Q: The target is UPF0235 protein MU439_05220 from Methanonatronarchaeia: MEGAITQRNNQVTIQIKVKPNASQTEIKGYNEWRRNLKINVKKPPEKGKANREITRHLAEILGIKEQQIEIITGKKQRQKKLGIKGISKQEVLNKLTEHT

The starting nanobody, numbered sequentially along its chain, is: QVQLQESGGGLVQAGGSLRLSCAASGRTYILGQVGWFRQAPGKEREFVAAILWKEDSTKYVDSVKGRFTISRDNSKNTVYLEMNSLKPEDTAVYYCGAEAEIREHRIRAEYFDYWGQGTQVTVSS

Modelled complex:
Amino acid sequence: MEGAITQRNNQVTIQIKVKPNASQTEIKGYNEWRRNLKINVKKPPEKGKANREITRHLAEILGIKEQQIEIITGKKQRQKKLGIKGISKQEVLNKLTEHT
Amino acid sequence: QVQLQESGGGLVQAGGSLRLSCAASGRTYILGQVGWFRQAPGKEREFVAAILWKEDSTKYVDSVKGRFTISRDNSKNTVYLEMNSLKPEDTAVYYCGAEAEIREHRIRAEYFDYWGQGTQVTVSS
């Protein structure tokens, strides 16, 4: 999982791959070959619904506010890079691992 | 993209041993982990054991700990389940499953993308 997460100055970044229209929103697991987290999302991809569901779910897991999470790249793509403020890389890693 | 083929099932007396094999072929470099699951008649497919495809990290359901050992031979793209001290309640069809992602917890059949056809294990009393 650590291979998907980078600390840069005041921001943690996470590489993810999204599967929309899943039966439930959850972290499926870490893809070692692609170095990303696979995230299942119960919302459709249209009109930013999947993106908001991802942000809501991750904020809940991390115990932070949704506004602390932004999509840096890939807003319209399944592969995304997220930026997270106000939390350390190690705490992000610990909390994400608890929910896999 | 990945094909799995189980072998090694059969009939054995209680207290006996069997070794199951799961041969993987195709795009095996995409795999994160491989697991064994089992299904008794009238029951859901349940987790037995899993191993990471590229590391020696293993997980077991509590009921088989100390009796079953999962292992991997990378040169053969094959995962094994050594089953010792077999009990009648171990009787089931055993399935090899694989997925691209690694999970630390809640290893369930619904997360696995690739499956073999299964091999019958019958433990007589």

A: The structures and binding effects are all predictions, and may be mistaken.

Q: What comes of the first trial, with the binder replacements Y29→G in CDR1 and E101→R in CDR3?

A: The pair is predicted to be very harmful. Originally, Y29 rests against target W33, while E101 forms a salt bridge with target K28 and a hydrogen bond with N31. The variant cannot be placed reliably. Losing the ring or putting a positive charge beside a lysine could each be responsible. The starting design remains the baseline, the best so far.

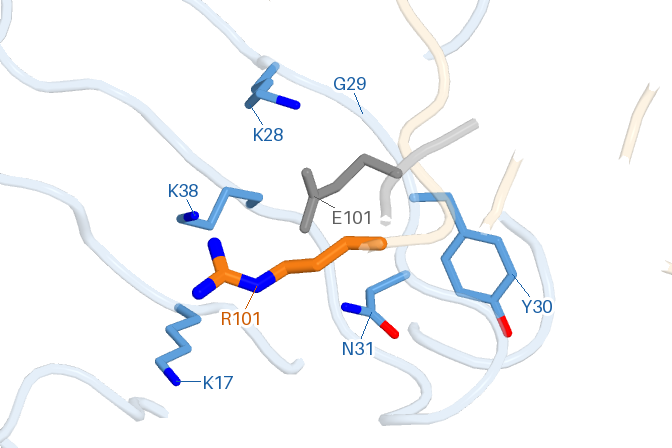
E101→R is overlaid on the earlier pose near target K28, N31 and K38, with the old side chain gray, the new one orange and target residues blue. In every panel, a dashed line is a polar contact in that particular model; the description keeps to bonds found in a majority of the models.

Q: How does E99→Q in CDR3 fare?

A: It is a predicted gain and becomes the baseline. A salt bridge to target K28 turns into a hydrogen bond. Binder E101 and D113 already pair with that lysine, so another negative charge may be unnecessary.

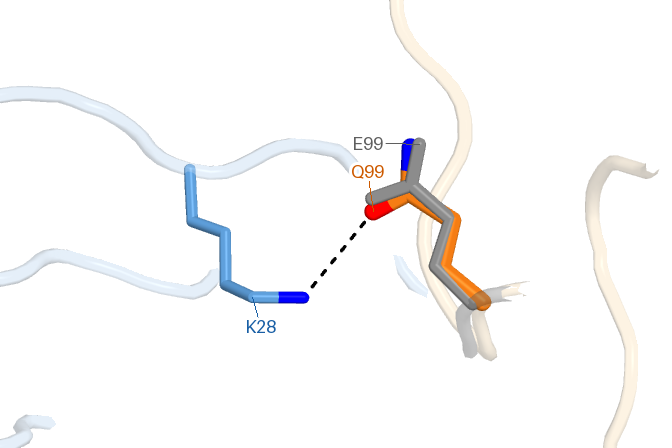
E99→Q is shown beside target K28.

Q: And R103→S, in the same loop?

A: That variant is much less likely to bind, by the model. The arginine hydrogen-bonds to the backbone of target I27 and K28 and lies against K28 and T100. Serine is probably too short to do the same, though no dependable pose emerges to show it.

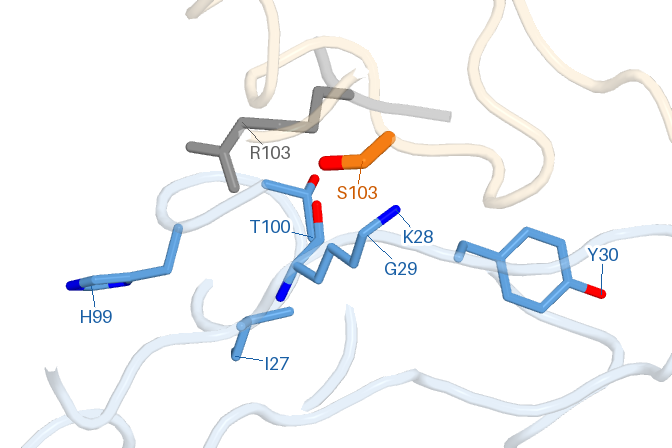
R103→S is overlaid on the earlier pose near target I27, K28 and T100.

Q: What about K54→R in CDR2 with E104→Y in CDR3?

A: Together they are computed to be highly favorable, and both enter the baseline. K54 only grazes target E32 and W33, whereas arginine makes a salt bridge with E32. Binder E104 offers a backbone hydrogen bond to target T100, while tyrosine nestles against target M1 and T97 and hydrogen-bonds to the M1 backbone. Either the charge pair or the ring's broad surface could account for the gain.

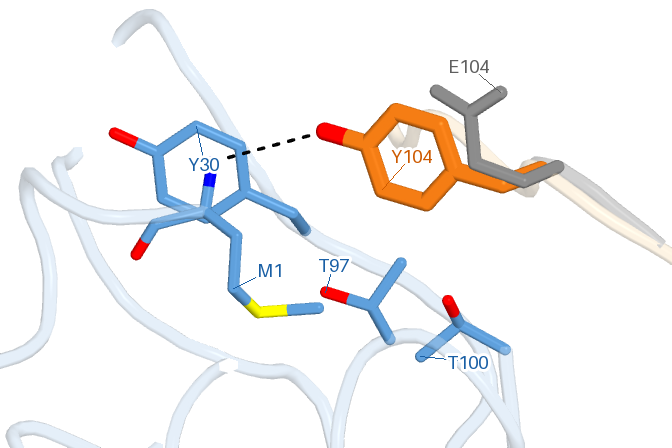
E104→Y appears with target M1, Y30, T97 and T100.

Q: What happens with Q99→S, A100→D and Y111→N, all in CDR3?

A: The set is predicted to be helpful and is carried forward as the baseline. Q99, by now only brushing target K28, gives way to a serine that hydrogen-bonds to it. Binder position 111 trades its contacts with target E26 for a backbone hydrogen bond to K28, and binder R108 gains a salt bridge with E26, perhaps because the smaller asparagine leaves room. Binder position 100 hardly meets the target either way. No single replacement can be credited.

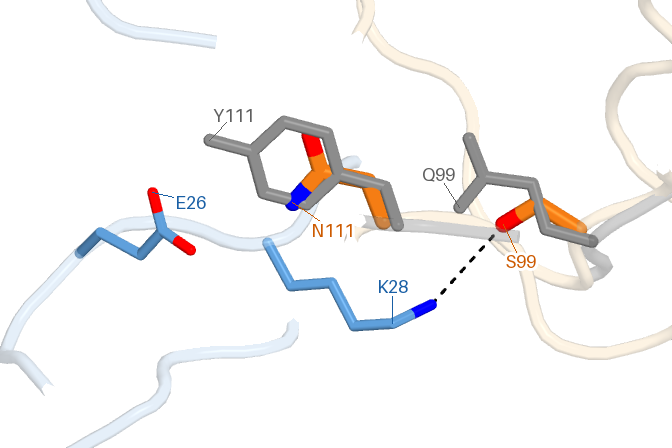
Y111→N and Q99→S are shown with target E26 and K28.

Q: What does Y29→R do?

A: It brings a large predicted loss. Tyrosine packs against target W33, but arginine scarcely reaches it, suggesting that this tryptophan prefers an aromatic neighbor to a flexible, charged one.

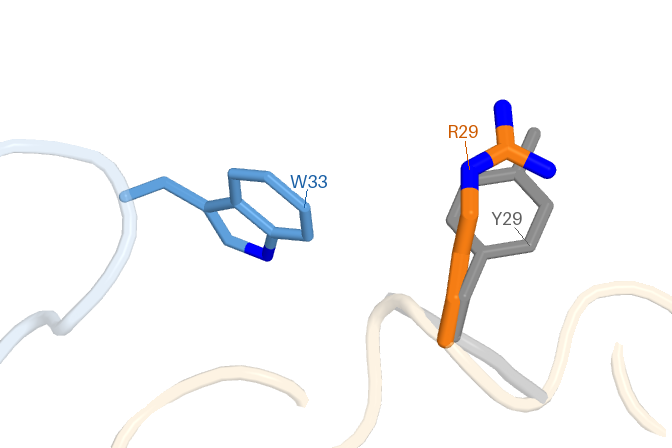
Y29→R is shown by target W33, with the old binder laid onto the new pose.

Q: How about Y104→W, H105→R and N111→Y in CDR3?

A: This design is predicted to bind far more weakly. Tryptophan loses the tyrosine's hold on target M1 and T97, while R105 keeps the histidine's contacts with target E98 and T100. Y111 regains target E26, but binder R108 loses its salt bridge there, and S99 its bond to target K28. The damage may have several sources.

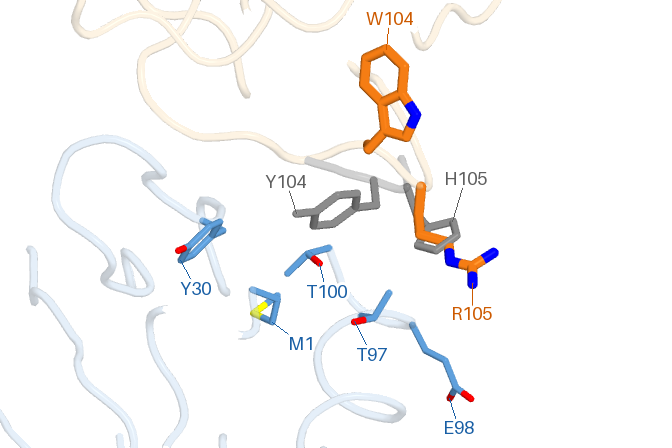
Y104→W and H105→R appear near target M1, T97, E98 and T100.

Q: And S99→R, R103→K and N111→H?

A: They are computed to be strongly unfavorable. R99 hydrogen-bonds to the backbone of target K28, and H111 to target E26. However, K103 loses the arginine's bonds to the target backbone at I27 and K28. Lysine keeps the charge but lacks arginine's branched array of donors, which may matter, though this trial does not isolate it.

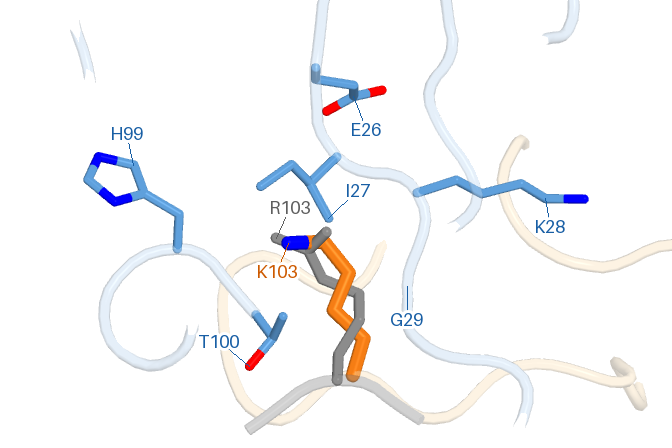
R103→K is shown with target I27, K28 and T100.

Q: What follows from R54→K, Y104→R and H105→R?

A: The result is a predicted loss. Lysine gives up the salt bridge to target E32. R104 retains a backbone bond to target T100 but lets go of M1 and T97, and R105 lies against T100 without the histidine's backbone bond. Any of these could contribute.

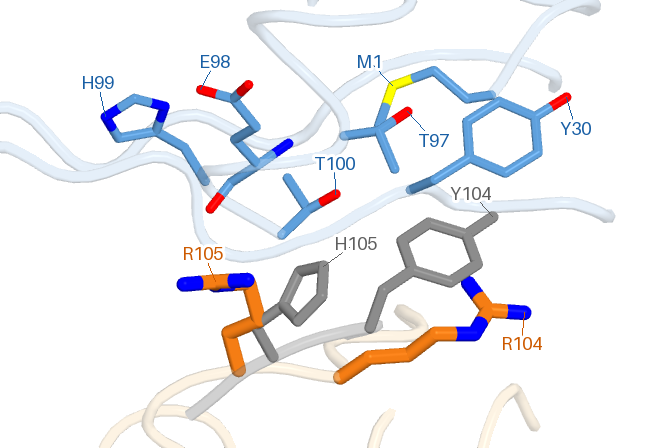
H105→R and Y104→R appear with target M1, T97, E98 and T100.

Q: What about Y104→W on its own?

A: It is predicted to be very harmful. Tryptophan finds no lasting contact where tyrosine engages target M1, T97 and T100, and binder S99, E101 and R103 also lose hydrogen bonds. The bulkier ring probably fits poorly and unsettles the loop.

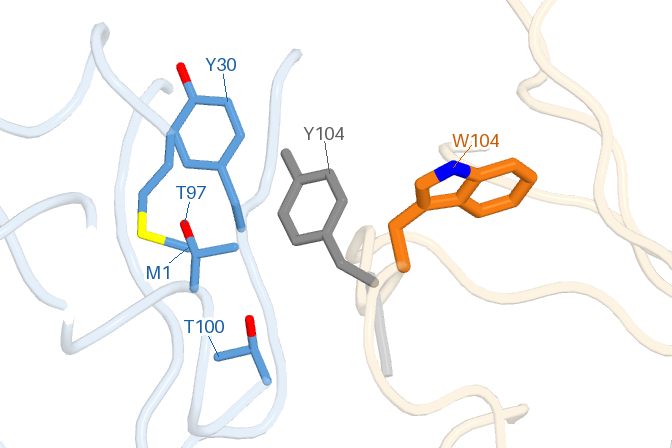
Y104→W is shown with target M1, Y30, T97 and T100.

Q: How do Y104→R and H105→R fare alongside D113→G in CDR3?

A: By the model, binding becomes much less likely. R104 again abandons target M1 and T97, although R105 hydrogen-bonds to the backbone of target E98. Glycine removes the salt bridge from D113 to target K28. New salt bridges elsewhere apparently fail to compensate, and binder E110 now sits near the similarly charged target E26.

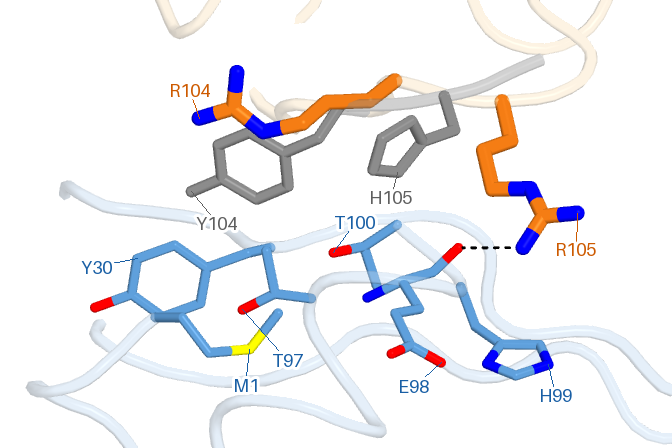
Y104→R and H105→R are drawn near target M1, T97, E98 and T100.

Q: What of I30→L in CDR1, with S99→G and Y104→F?

A: The combination is computed to be unfavorable. Leucine reaches target W33, where isoleucine has no stable contact, but glycine drops the serine's bond to target K28. Phenylalanine loses target M1 and T97 and merely skims T100, hinting that tyrosine's hydroxyl helps anchor the ring.

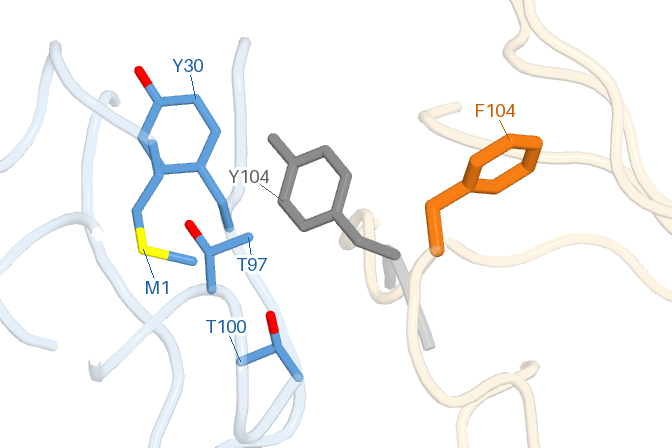
Y104→F appears beside target M1, Y30, T97 and T100.

Q: And Y104→F with D113→S?

A: Much weaker binding is predicted, with no trustworthy pose. The replacements remove the hydroxyl that probably bonds to target M1 and the charge that pairs with target K28. Their effects cannot be separated.

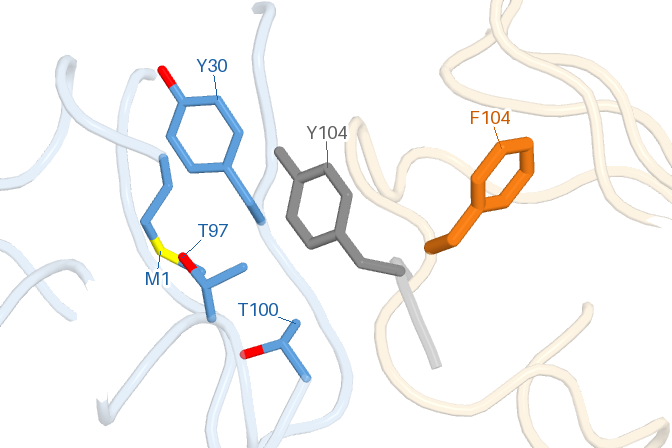
Y104→F is overlaid on the earlier pose near target M1, T97 and T100.

Q: What do I102→F, R106→Y and N111→D in CDR3 produce?

A: They produce a large predicted loss. F102 keeps the backbone bond to target Y30 but shifts its packing from E32 to Y30, and binder R54 loses its salt bridge to E32. Y106 leans on target T100, whereas the arginine only grazes H99. D111 puts a negative charge near target E26, which probably repels it.

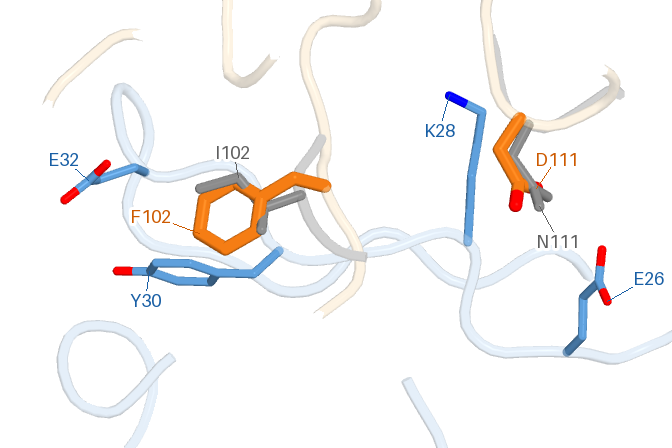
I102→F and N111→D are shown with target E26, K28, Y30 and E32.

Q: How about S99→N, Y104→T and R108→Y?

A: These are predicted to be severely harmful, and the new contacts are uncertain. In the baseline, S99 bonds to target K28, Y104 spans target M1 and T97, and R108 pairs with target E26. Threonine presumably lacks the ring's reach, and a neutral tyrosine cannot replace the salt bridge.

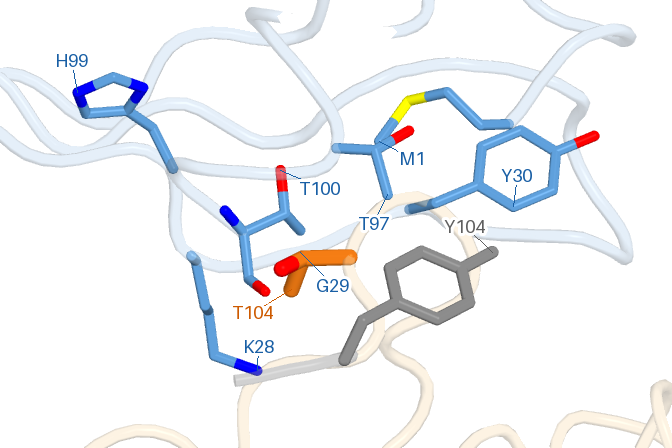
Y104→T is overlaid on the earlier pose by target M1, T97 and T100.

Q: What happens with I102→W, R103→N and H105→V?

A: The model rates this design far less likely to bind and settles on no convincing arrangement. The original residues hydrogen-bond to the target backbone at Y30, I27, K28 and T100. Added bulk, shorter reach and a lost ring, respectively, might each disturb that network.

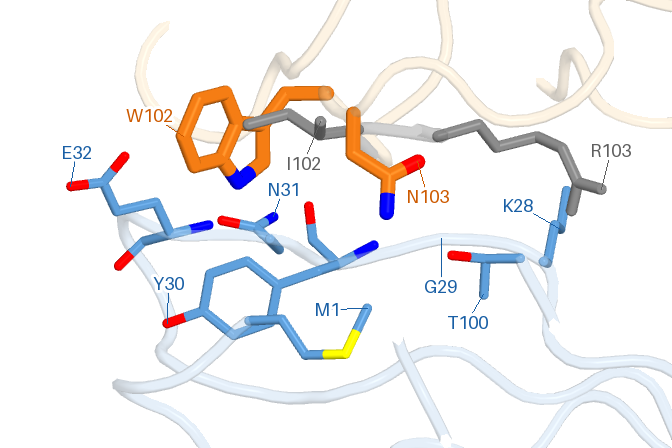
I102→W and R103→N appear with target K28, Y30, E32 and T100.

Q: And I102→H alone?

A: It is computed to be highly unfavorable. The backbone bond to target Y30 survives, while packing moves from E32 to Y30, as with phenylalanine. That shift hardly explains so large a loss, though a branched aliphatic side chain may support the loop better than a ring.

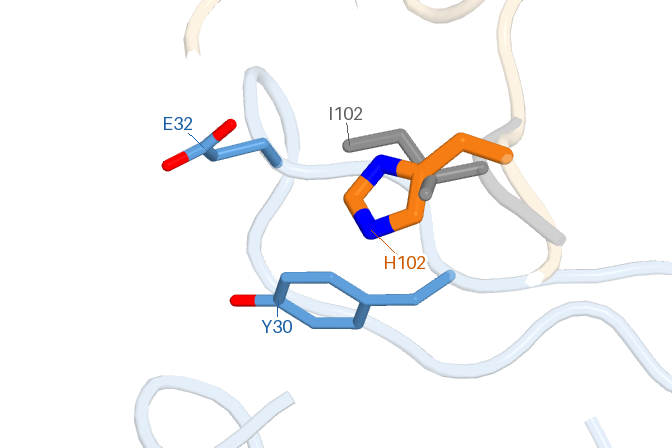
I102→H is shown with target Y30 and E32.

Q: Which design comes out best overall?

A: The baseline from the fifth trial does, with a large predicted gain over the start. It carries K54→R, E99→S, A100→D, E104→Y and Y111→N, and its interface is modelled with confidence.

Its sequence is: QVQLQESGGGLVQAGGSLRLSCAASGRTYILGQVGWFRQAPGKEREFVAAILWREDSTKYVDSVKGRFTISRDNSKNTVYLEMNSLKPEDTAVYYCGASDEIRYHRIRAENFDYWGQGTQVTVSS

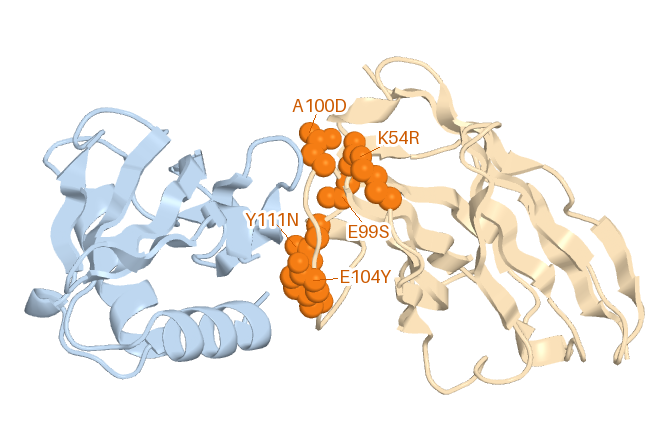
The final complex shows the target in pale blue, the binder in pale orange and the side chains that differ from the start as orange spheres.

Q: What does this target want from a binder?

A: The predictions favor an interface carried mainly by CDR3. Single replacements support isoleucine at binder position 102, arginine at 103 to reach the backbone of target I27 and K28, and tyrosine at 104 against target M1, T97 and T100. They also support tyrosine at 29 in CDR1, against target W33.

Less directly, the predictions favor binder R54 and R108 opposite target E32 and E26, and binder H105 against target E98. Around target K28, they favor the binder's acidic E101 and D113 with the neutral, polar S99 and N111.

They argue against rings at binder position 102, a short side chain at 103, tryptophan at 104 and arginine at 29. Combined trials also caution against losing the hydroxyl at 104, removing the acid at 113, or placing an acid beside target E26.